Substitutions in a minibinder against a MarR family regulator

The target is a DNA-binding transcriptional regulator of the MarR family, from Bacteroides.

Target sequence: MIKVICQLRDINIAMNDLEIQLNDKYGVGLNEAMALCCLSEGRLSASEIAEMTGMTSSHCSKVIRSVEQKMLIERSLGENDKRQMYFNLNKEGKKVLSQIKCKGLVLPEILQPVLGHCDEE

Starting binder sequence: MSVRERFERLKREVRDDPELMRMLELLERIYDQVEAAGDGALLAKVEDILQAFQFLVFLKRIQRRSN

Modelled complex:
């Protein structure tokens, strides 16, 4: 149990560090960055974003509203159900995502093995 | 979706990535021990970390498509 608590603490510190960096460098939180990642290959509905990210519907709605207010995404109506809203990255959202995926984050040591592919010089 | 279902879904998403799978298996072992101890606060922390792990999965996927 003591070893488990220490492992959990170390991982939690590392994840919080990533979120601090996201906020400091790009003005987005972790869930906001995930929503941008989901949209990298095309438009999605709010329910699709929530499912892919594991957020509740209400939390996902708040995240989507936040990134829209930051002018990183656009909305459009669905063709088959005109009350169904879809979202896509705009130019600024694509730019932010591109910056994050290259050398945009300093990986804590505990996370470096899982993300080593970004180490190209 | 239950935490166990979330673990199973993530295992399918990362099954071809040994480093992500190894970290996910570590998190699952932590979850099993915390669940057995009945510590609700630690369970909530594991759930938060799983959310952040989902971000690492997305980040690694989009990095593979980097120019």
């Amino acid at each position: 149990m003591i070893k488990v608590i220490c492992q959990l603490r170390d991982i939690n510190i590392a994840m919080n560090d990533l979120e601090i960096q996201l906020n400091d460098k790009y003005g987005v939180g972790l869930n906001e960055a995930m929503a941008l990642c989901c949209l990298s290959e095309g438009r999605l509905s709010a329910s699709e974003i929530a499912e892919m990210t594991g957020m509740t519907s209400s939390h996902c709605s708040k995240v989507i509203r936040s990134v829209e207010q930051k002018m990183l995404i656009e909305r459009s109506l669905g063709e088959n159900d005109k009350r169904q809203m879809y979202f896509n990255l705009n130019k600024e959202g694509k730019k932010v995502l591109s910056q994050i995926k290259c050398k945009g984050l300093v990986l804590p040591e505990i996370l470096q093995p899982v993300l080593g592919h970004c180490d190209e010089e | 979706m239950s935490v166990r279902e979330r673990f199973e879904r993530l295992k399918r998403e990362v099954r071809d990535d040994p480093e992500l799978m190894r970290m996910l298996e570590l998190l699952e072992r932590i979850y099993d021990q915390v669940e057995a101890a009945g510590d609700g606060a630690l369970l909530a922390k594991v759930e938060d970390i799983l959310q952040a792990f989902q971000f690492l999965v997305f980040l690694k996927r989009i990095q593979r498509r980097s120019n």

Nothing here is measured at the bench; every structure and every outcome is a computed prediction.

1. Is valine in place of the binder's Gln51 expected to enhance or reduce affinity? Prediction: neither. On helix 3, glutamine hydrogen-bonds to the target's Asn31 and Thr53 backbone and rests against Met34. Valine only grazes Asn31 and Met34, but binder Ile49 and Leu56 gain contact with target Met15 and Leu18, which may offset the lost bonds. The starting design remains the running best.

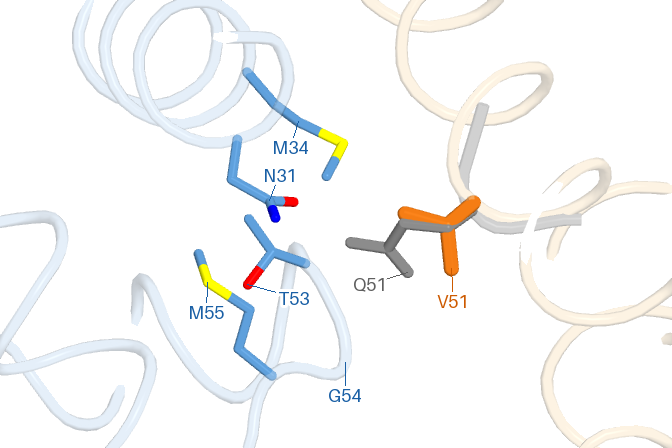
Valine in place of Gln51 near target Asn31, Met34 and Thr53, with the old side chain gray, the new one orange and target residues blue. In every panel, a dashed line is a polar contact in that particular model; the discussion ignores those that don't recur across predictions.

2. Good or bad for binding: histidine in place of Lys60, with glutamine in place of Arg64? Prediction: bad. On binder helix 3, Lys60 lies against target Val114 and Leu115 and hydrogen-bonds to the Val114 backbone; histidine keeps none of this. Position 64 has no lasting target contact either way, so the lysine is the likelier loss, though this variant cannot separate them.

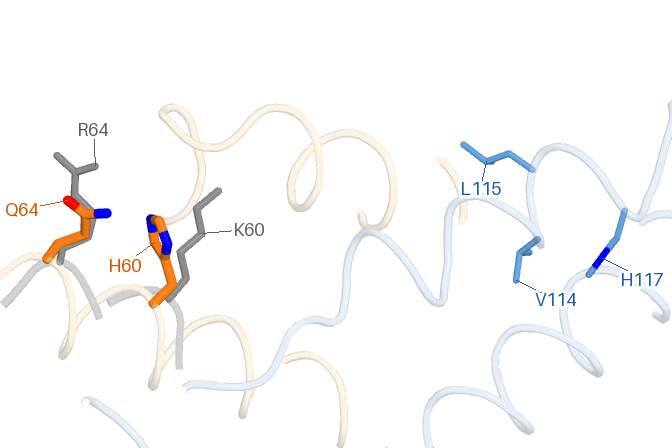
Histidine in place of Lys60 and glutamine in place of Arg64, with target Val114, Leu115 and His117.

3. Is there any binding benefit from methionine in place of Leu20, with valine in place of Ala52? Prediction: none, the pair is a liability. Position 20, on helix 2, still touches target Val114, and position 52, on helix 3, still meets target Met15 and Leu30. Nearby contacts shift, with binder Leu56 leaving Met15. The branched valine may crowd its neighbors, but either substitution could be responsible.

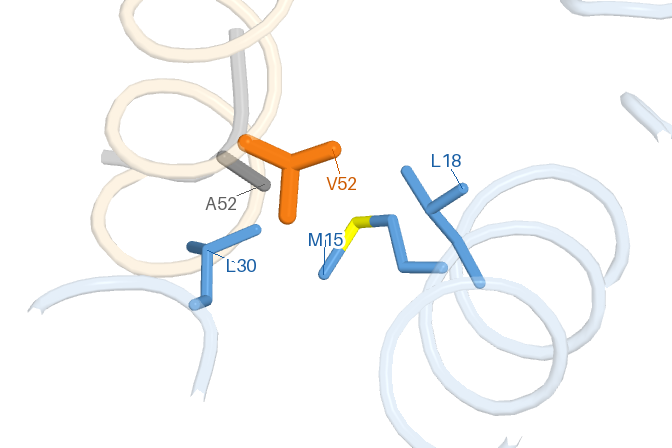
Valine in place of Ala52, with target Met15, Leu18 and Leu30.

4. With aspartate in place of Phe55, does binding go down? Prediction: yes, sharply. From helix 3, the phenyl ring nestles among the target's Leu22, Leu30, Ala33, Met34 and Leu105. With aspartate, the binder cannot be placed reliably on the target. A short, charged side chain probably leaves this hydrophobic pocket unfilled and is costly to strip of water.

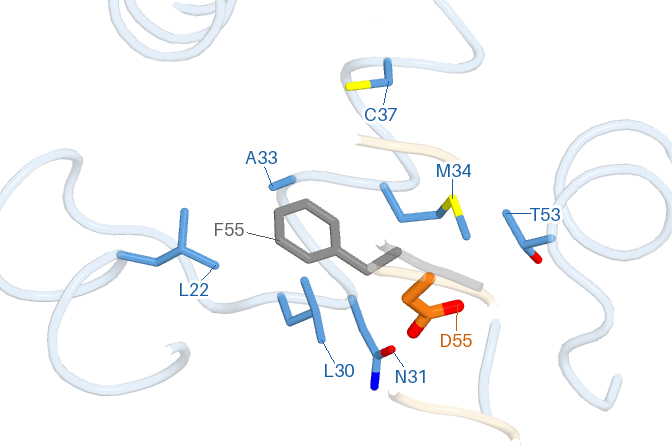
Aspartate in place of Phe55, with target Leu22, Leu30, Ala33 and Met34.

5. What is the expected outcome of valine in place of Leu56? Prediction: probably much weaker binding. This helix 3 leucine reaches target Met15, Leu111 and Leu115. Valine meets target Leu107 instead, while binder Leu20 and Met23 both let go of target Val114. Being hydrophobic is apparently not enough here; length and shape seem to matter too.

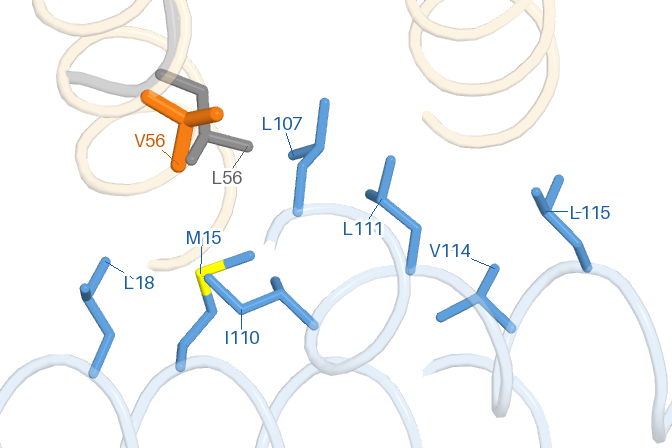
Valine in place of Leu56, with target Met15, Leu107, Leu111 and Leu115.

6. Should we expect lysine in place of Gln54 to enhance or reduce affinity? Prediction: neither. Lysine keeps this helix 3 position against target Met34 and adds Thr53, while binder Leu59 picks up target Ile100. Extra contacts need not bring an advantage, and the starting design is still the running best.

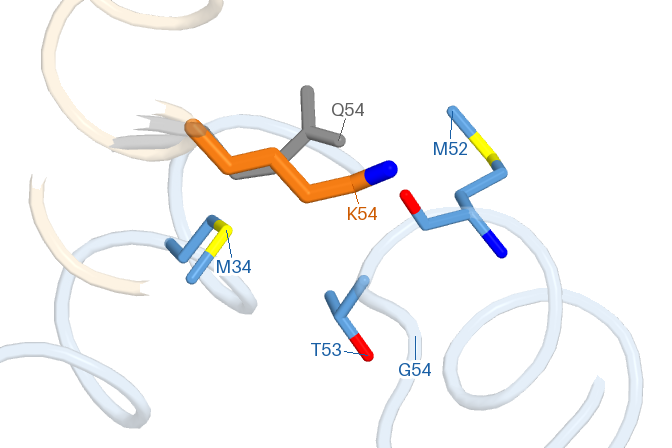
Lysine in place of Gln54, with target Met34, Met52 and Thr53.

7. Good or bad for binding: tryptophan in place of Val34? Prediction: bad. On helix 2, valine only brushes target Met1 and Val4, whereas tryptophan settles against Met1 and Ile5. But binder Gln33 loses target Val4, and binder Leu42 and Val46 lose target Leu8. The bulky ring seems to make its contacts at the expense of the existing fit.

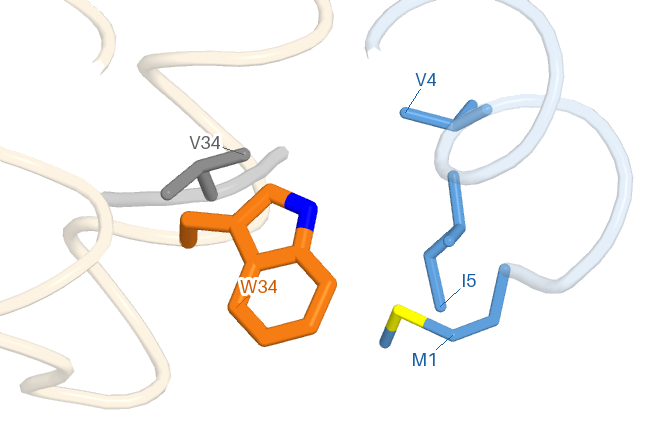
Tryptophan in place of Val34, with target Met1, Val4 and Ile5.

8. Any binding benefit from serine in place of Lys60? Prediction: none, it is a liability. Serine loses the hydrogen bond to the target's Val114 backbone and scarcely reaches Leu115. This time position 60 changes alone, which supports the idea that lysine's long chain is useful for lying along hydrophobic residues while carrying an amino group to the backbone.

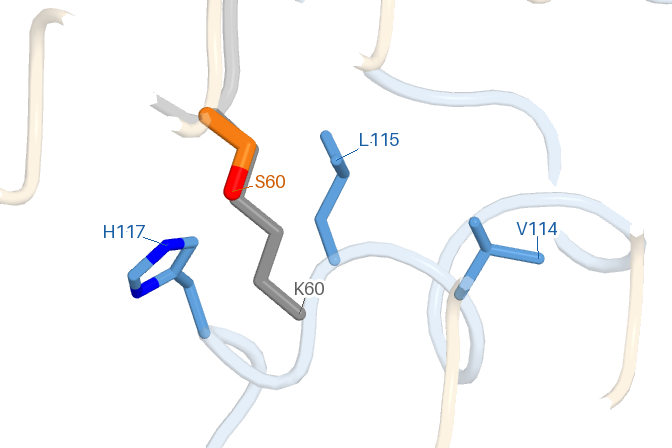
Serine in place of Lys60, with target Val114, Leu115 and His117.

9. With lysine in place of both Arg6 and Leu56, does binding go down? Prediction: yes, a long way. No dependable bound arrangement emerges. Binder Arg6, on helix 1, only skims target Thr53 and Gly54, and lysine preserves its charge. The likelier cause is position 56, where a charge replaces a leucine surrounded by target Met15, Leu111 and Leu115.

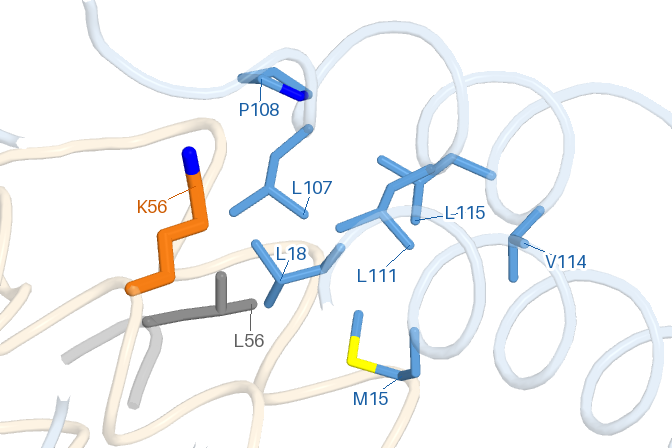
Lysine in place of Leu56, with target Met15, Leu111 and Leu115.

10. What is the expected outcome of phenylalanine in place of Met23, with arginine in place of Gln63? Prediction: probably improved binding. On helix 2, phenylalanine keeps target Leu111 and Val114 and adds Ile11 and Met15, bridging two hydrophobic stretches. On helix 3, arginine retains the hydrogen bond to the target's Lys101 backbone but loses Cys118. The ring is a tempting explanation, yet neither substitution is tested alone. Both enter the new running best.

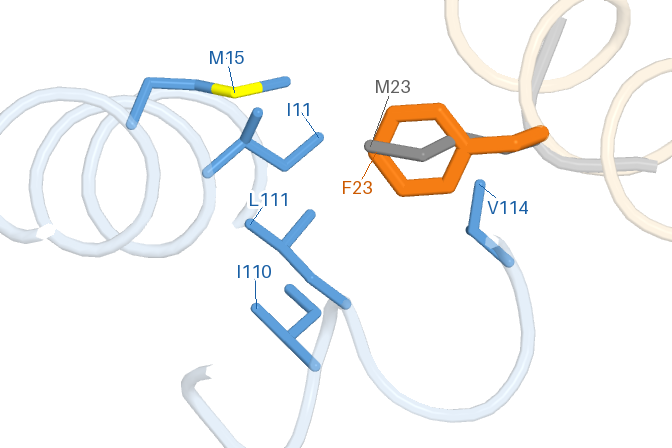
Phenylalanine in place of Met23, with target Ile11, Met15, Leu111 and Val114.

11. Is alanine in place of Ile49, with histidine in place of Gln51, expected to enhance or reduce affinity? Prediction: enhance. On helix 3, alanine largely gives up isoleucine's contact with target Ile11 and Asn12. Histidine keeps the hydrogen bond to target Asn31 and contact with Met34, but drops the Thr53 bond. Binder Leu27 and Arg63 now reach target Ile11 and Leu115, so the helices may sit more comfortably. The credit belongs to the pair, and both are carried forward.

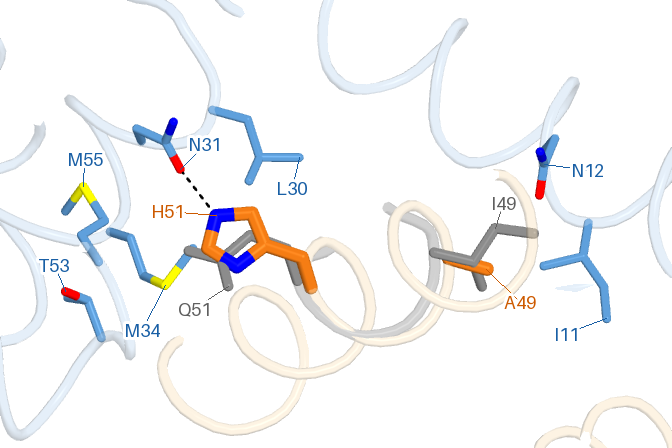
Histidine in place of Gln51 and alanine in place of Ile49, with target Ile11, Asn12, Asn31 and Met34.

12. Good or bad for binding: glutamate in place of Phe23? Prediction: very bad. The ring lies among target Ile11, Met15, Leu111 and Val114, and with glutamate the binder finds no convincing position. None of those side chains can balance a negative charge, so the difficulty probably resembles that of aspartate at binder position 55.

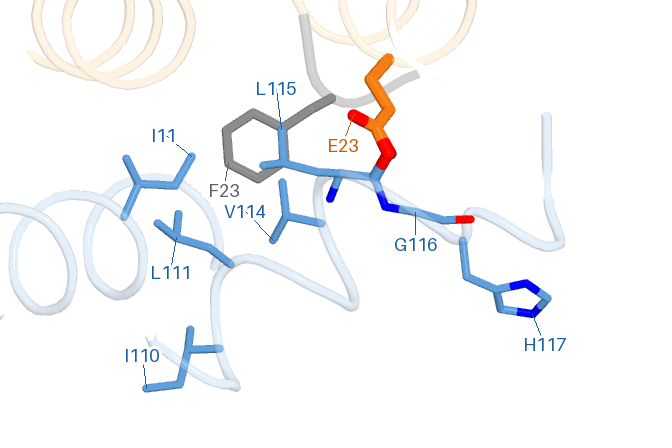
Glutamate in place of Phe23, with target Ile11, Leu111 and Val114.

13. Any binding benefit from leucine in place of Phe58? Prediction: yes, a benefit. On helix 3, leucine keeps target Met34, Cys37 and Cys38 but gives up Met52 and Thr53, and binder Leu56 loses target Leu111. The contacts do not explain the gain, though a smaller side chain might fit with less strain. Leu58 joins the running best.

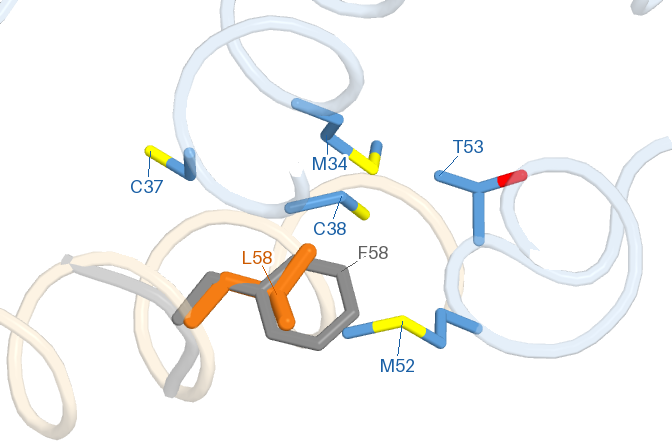
Leucine in place of Phe58, with target Met34, Cys37, Cys38, Met52 and Thr53.

14. With isoleucine in place of Leu27, does binding go down? Prediction: no, it stays about level. This helix 2 position loosens its hold on target Ile11, but binder Leu26 moves in against that residue. Other contacts come and go, apparently balancing out, and the running best keeps Leu27.

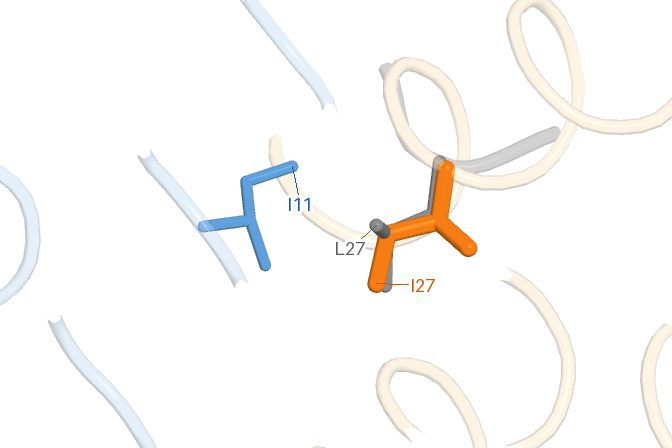
Isoleucine in place of Leu27, with target Ile11.

15. What should we expect from tyrosine in place of Arg63? Prediction: probably diminished binding. In the running best, arginine hydrogen-bonds to the target's Lys101 backbone and touches Lys101, Cys102, Leu115 and Cys118. Tyrosine keeps only Lys101 and Cys118, without the bond, and binder Leu59 and Ser66 lose their own contacts with Lys101. A rigid ring seems unable to reach the backbone as arginine and glutamine do.

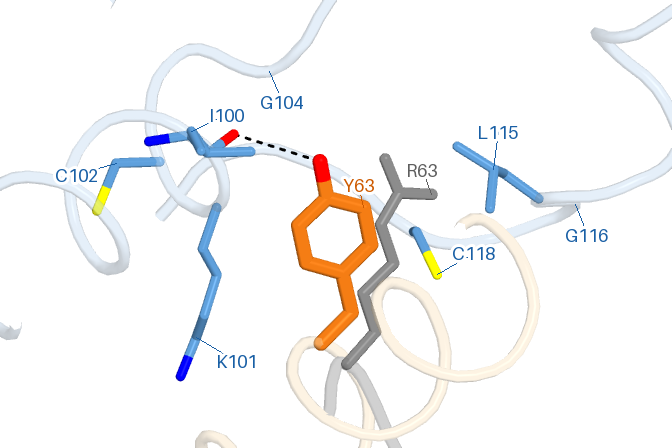
Tyrosine in place of Arg63, with target Lys101, Cys102, Leu115 and Cys118.

16. Is tryptophan in place of Leu56 expected to enhance or reduce affinity? Prediction: reduce it greatly. Tryptophan trades target Met15 and Leu115 for Leu105 and Leu107. Binder Leu20 loses target Val114, and binder Lys60 loses both its backbone bond and target Leu115. Taken with the valine result, this suggests a site closely matched to leucine.

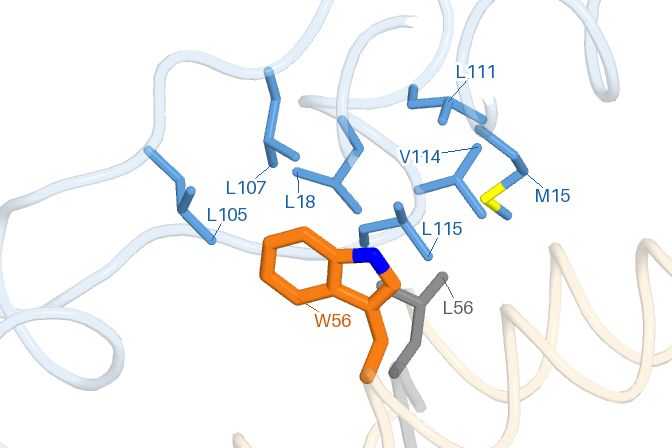
Tryptophan in place of Leu56, with target Met15, Leu105, Leu107 and Leu115.

17. Good or bad for binding: histidine in place of Lys45, with leucine in place of Ala52? Prediction: bad. On helix 3, position 45 still touches target Leu8, while leucine keeps target Met15 and adds Leu111. However, binder Phe23, Leu27 and Phe55 lose target Met15, Ile11 and Leu22, respectively. Crowding at position 52 is again plausible, although the histidine may contribute.

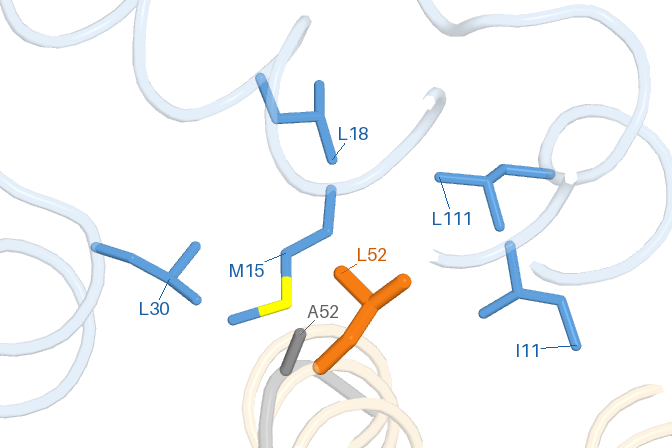
Leucine in place of Ala52, with target Ile11, Met15 and Leu111.

18. Any binding benefit from leucine in place of Phe23? Prediction: no benefit, no harm. Leucine holds target Ile11 and Val114 but loses Met15 and Leu111, and binder Leu56 regains the latter. Position 23 appears to need hydrophobic character more than an aromatic ring. The running best keeps Phe23.

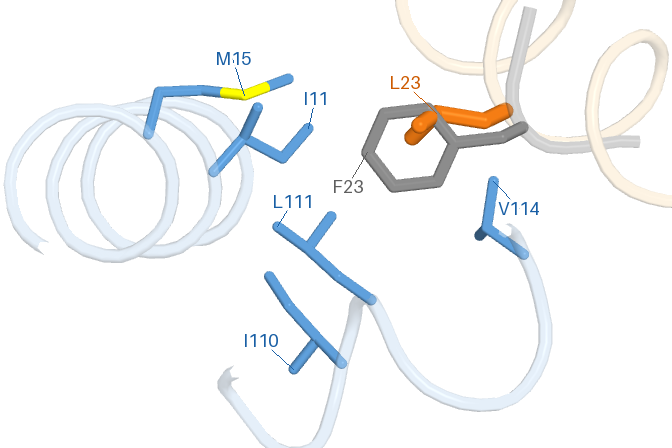
Leucine in place of Phe23, with target Ile11, Met15, Leu111 and Val114.

The best design overall is variant 13, which carries Phe23, Ala49, His51, Leu58 and Arg63. Its interface is modelled with confidence, and it is predicted to be far better than the starting design.

Final binder sequence: MSVRERFERLKREVRDDPELMRFLELLERIYDQVEAAGDGALLAKVEDALHAFQFLVLLKRIRRRSN

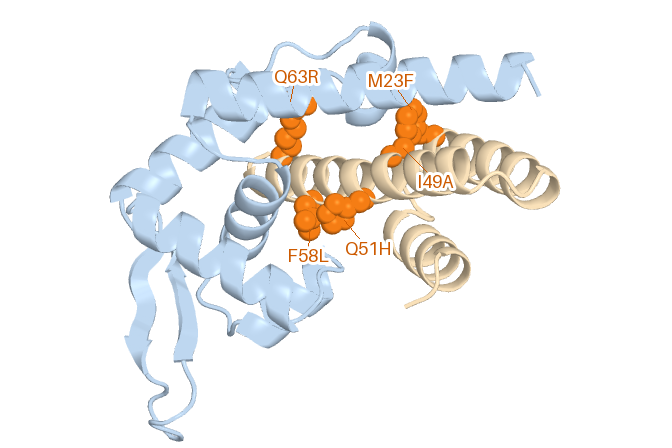
The whole final complex, with the target pale blue, the binder pale orange and the side chains that differ from the start as orange spheres.

So what does this target want from a binder? The predictions favor a closely fitted hydrophobic face on helix 3, supported by helix 2. At its center are the binder's Phe55, in the pocket around target Leu30 and Met34, and the binder's Leu56, against target Met15 and Leu115. Position 23 does about equally well with phenylalanine or leucine, and position 58 prefers leucine to phenylalanine. Alanine looks safest at 52, though the larger residues appear only in paired substitutions.

Around this core, the predictions favor long, flexible hydrogen-bond donors that reach the target's backbone: lysine at 60 for Val114, and arginine at 63 for Lys101, a bond that glutamine also makes. The binder's Ala49 and His51 are favored together, while positions 27, 51 and 54 tolerate some change. The things to avoid are charge at 23, 55 and probably 56, a smaller or much bulkier residue at 56, tryptophan at 34, and side chains at 60 or 63 that give up the backbone bonds.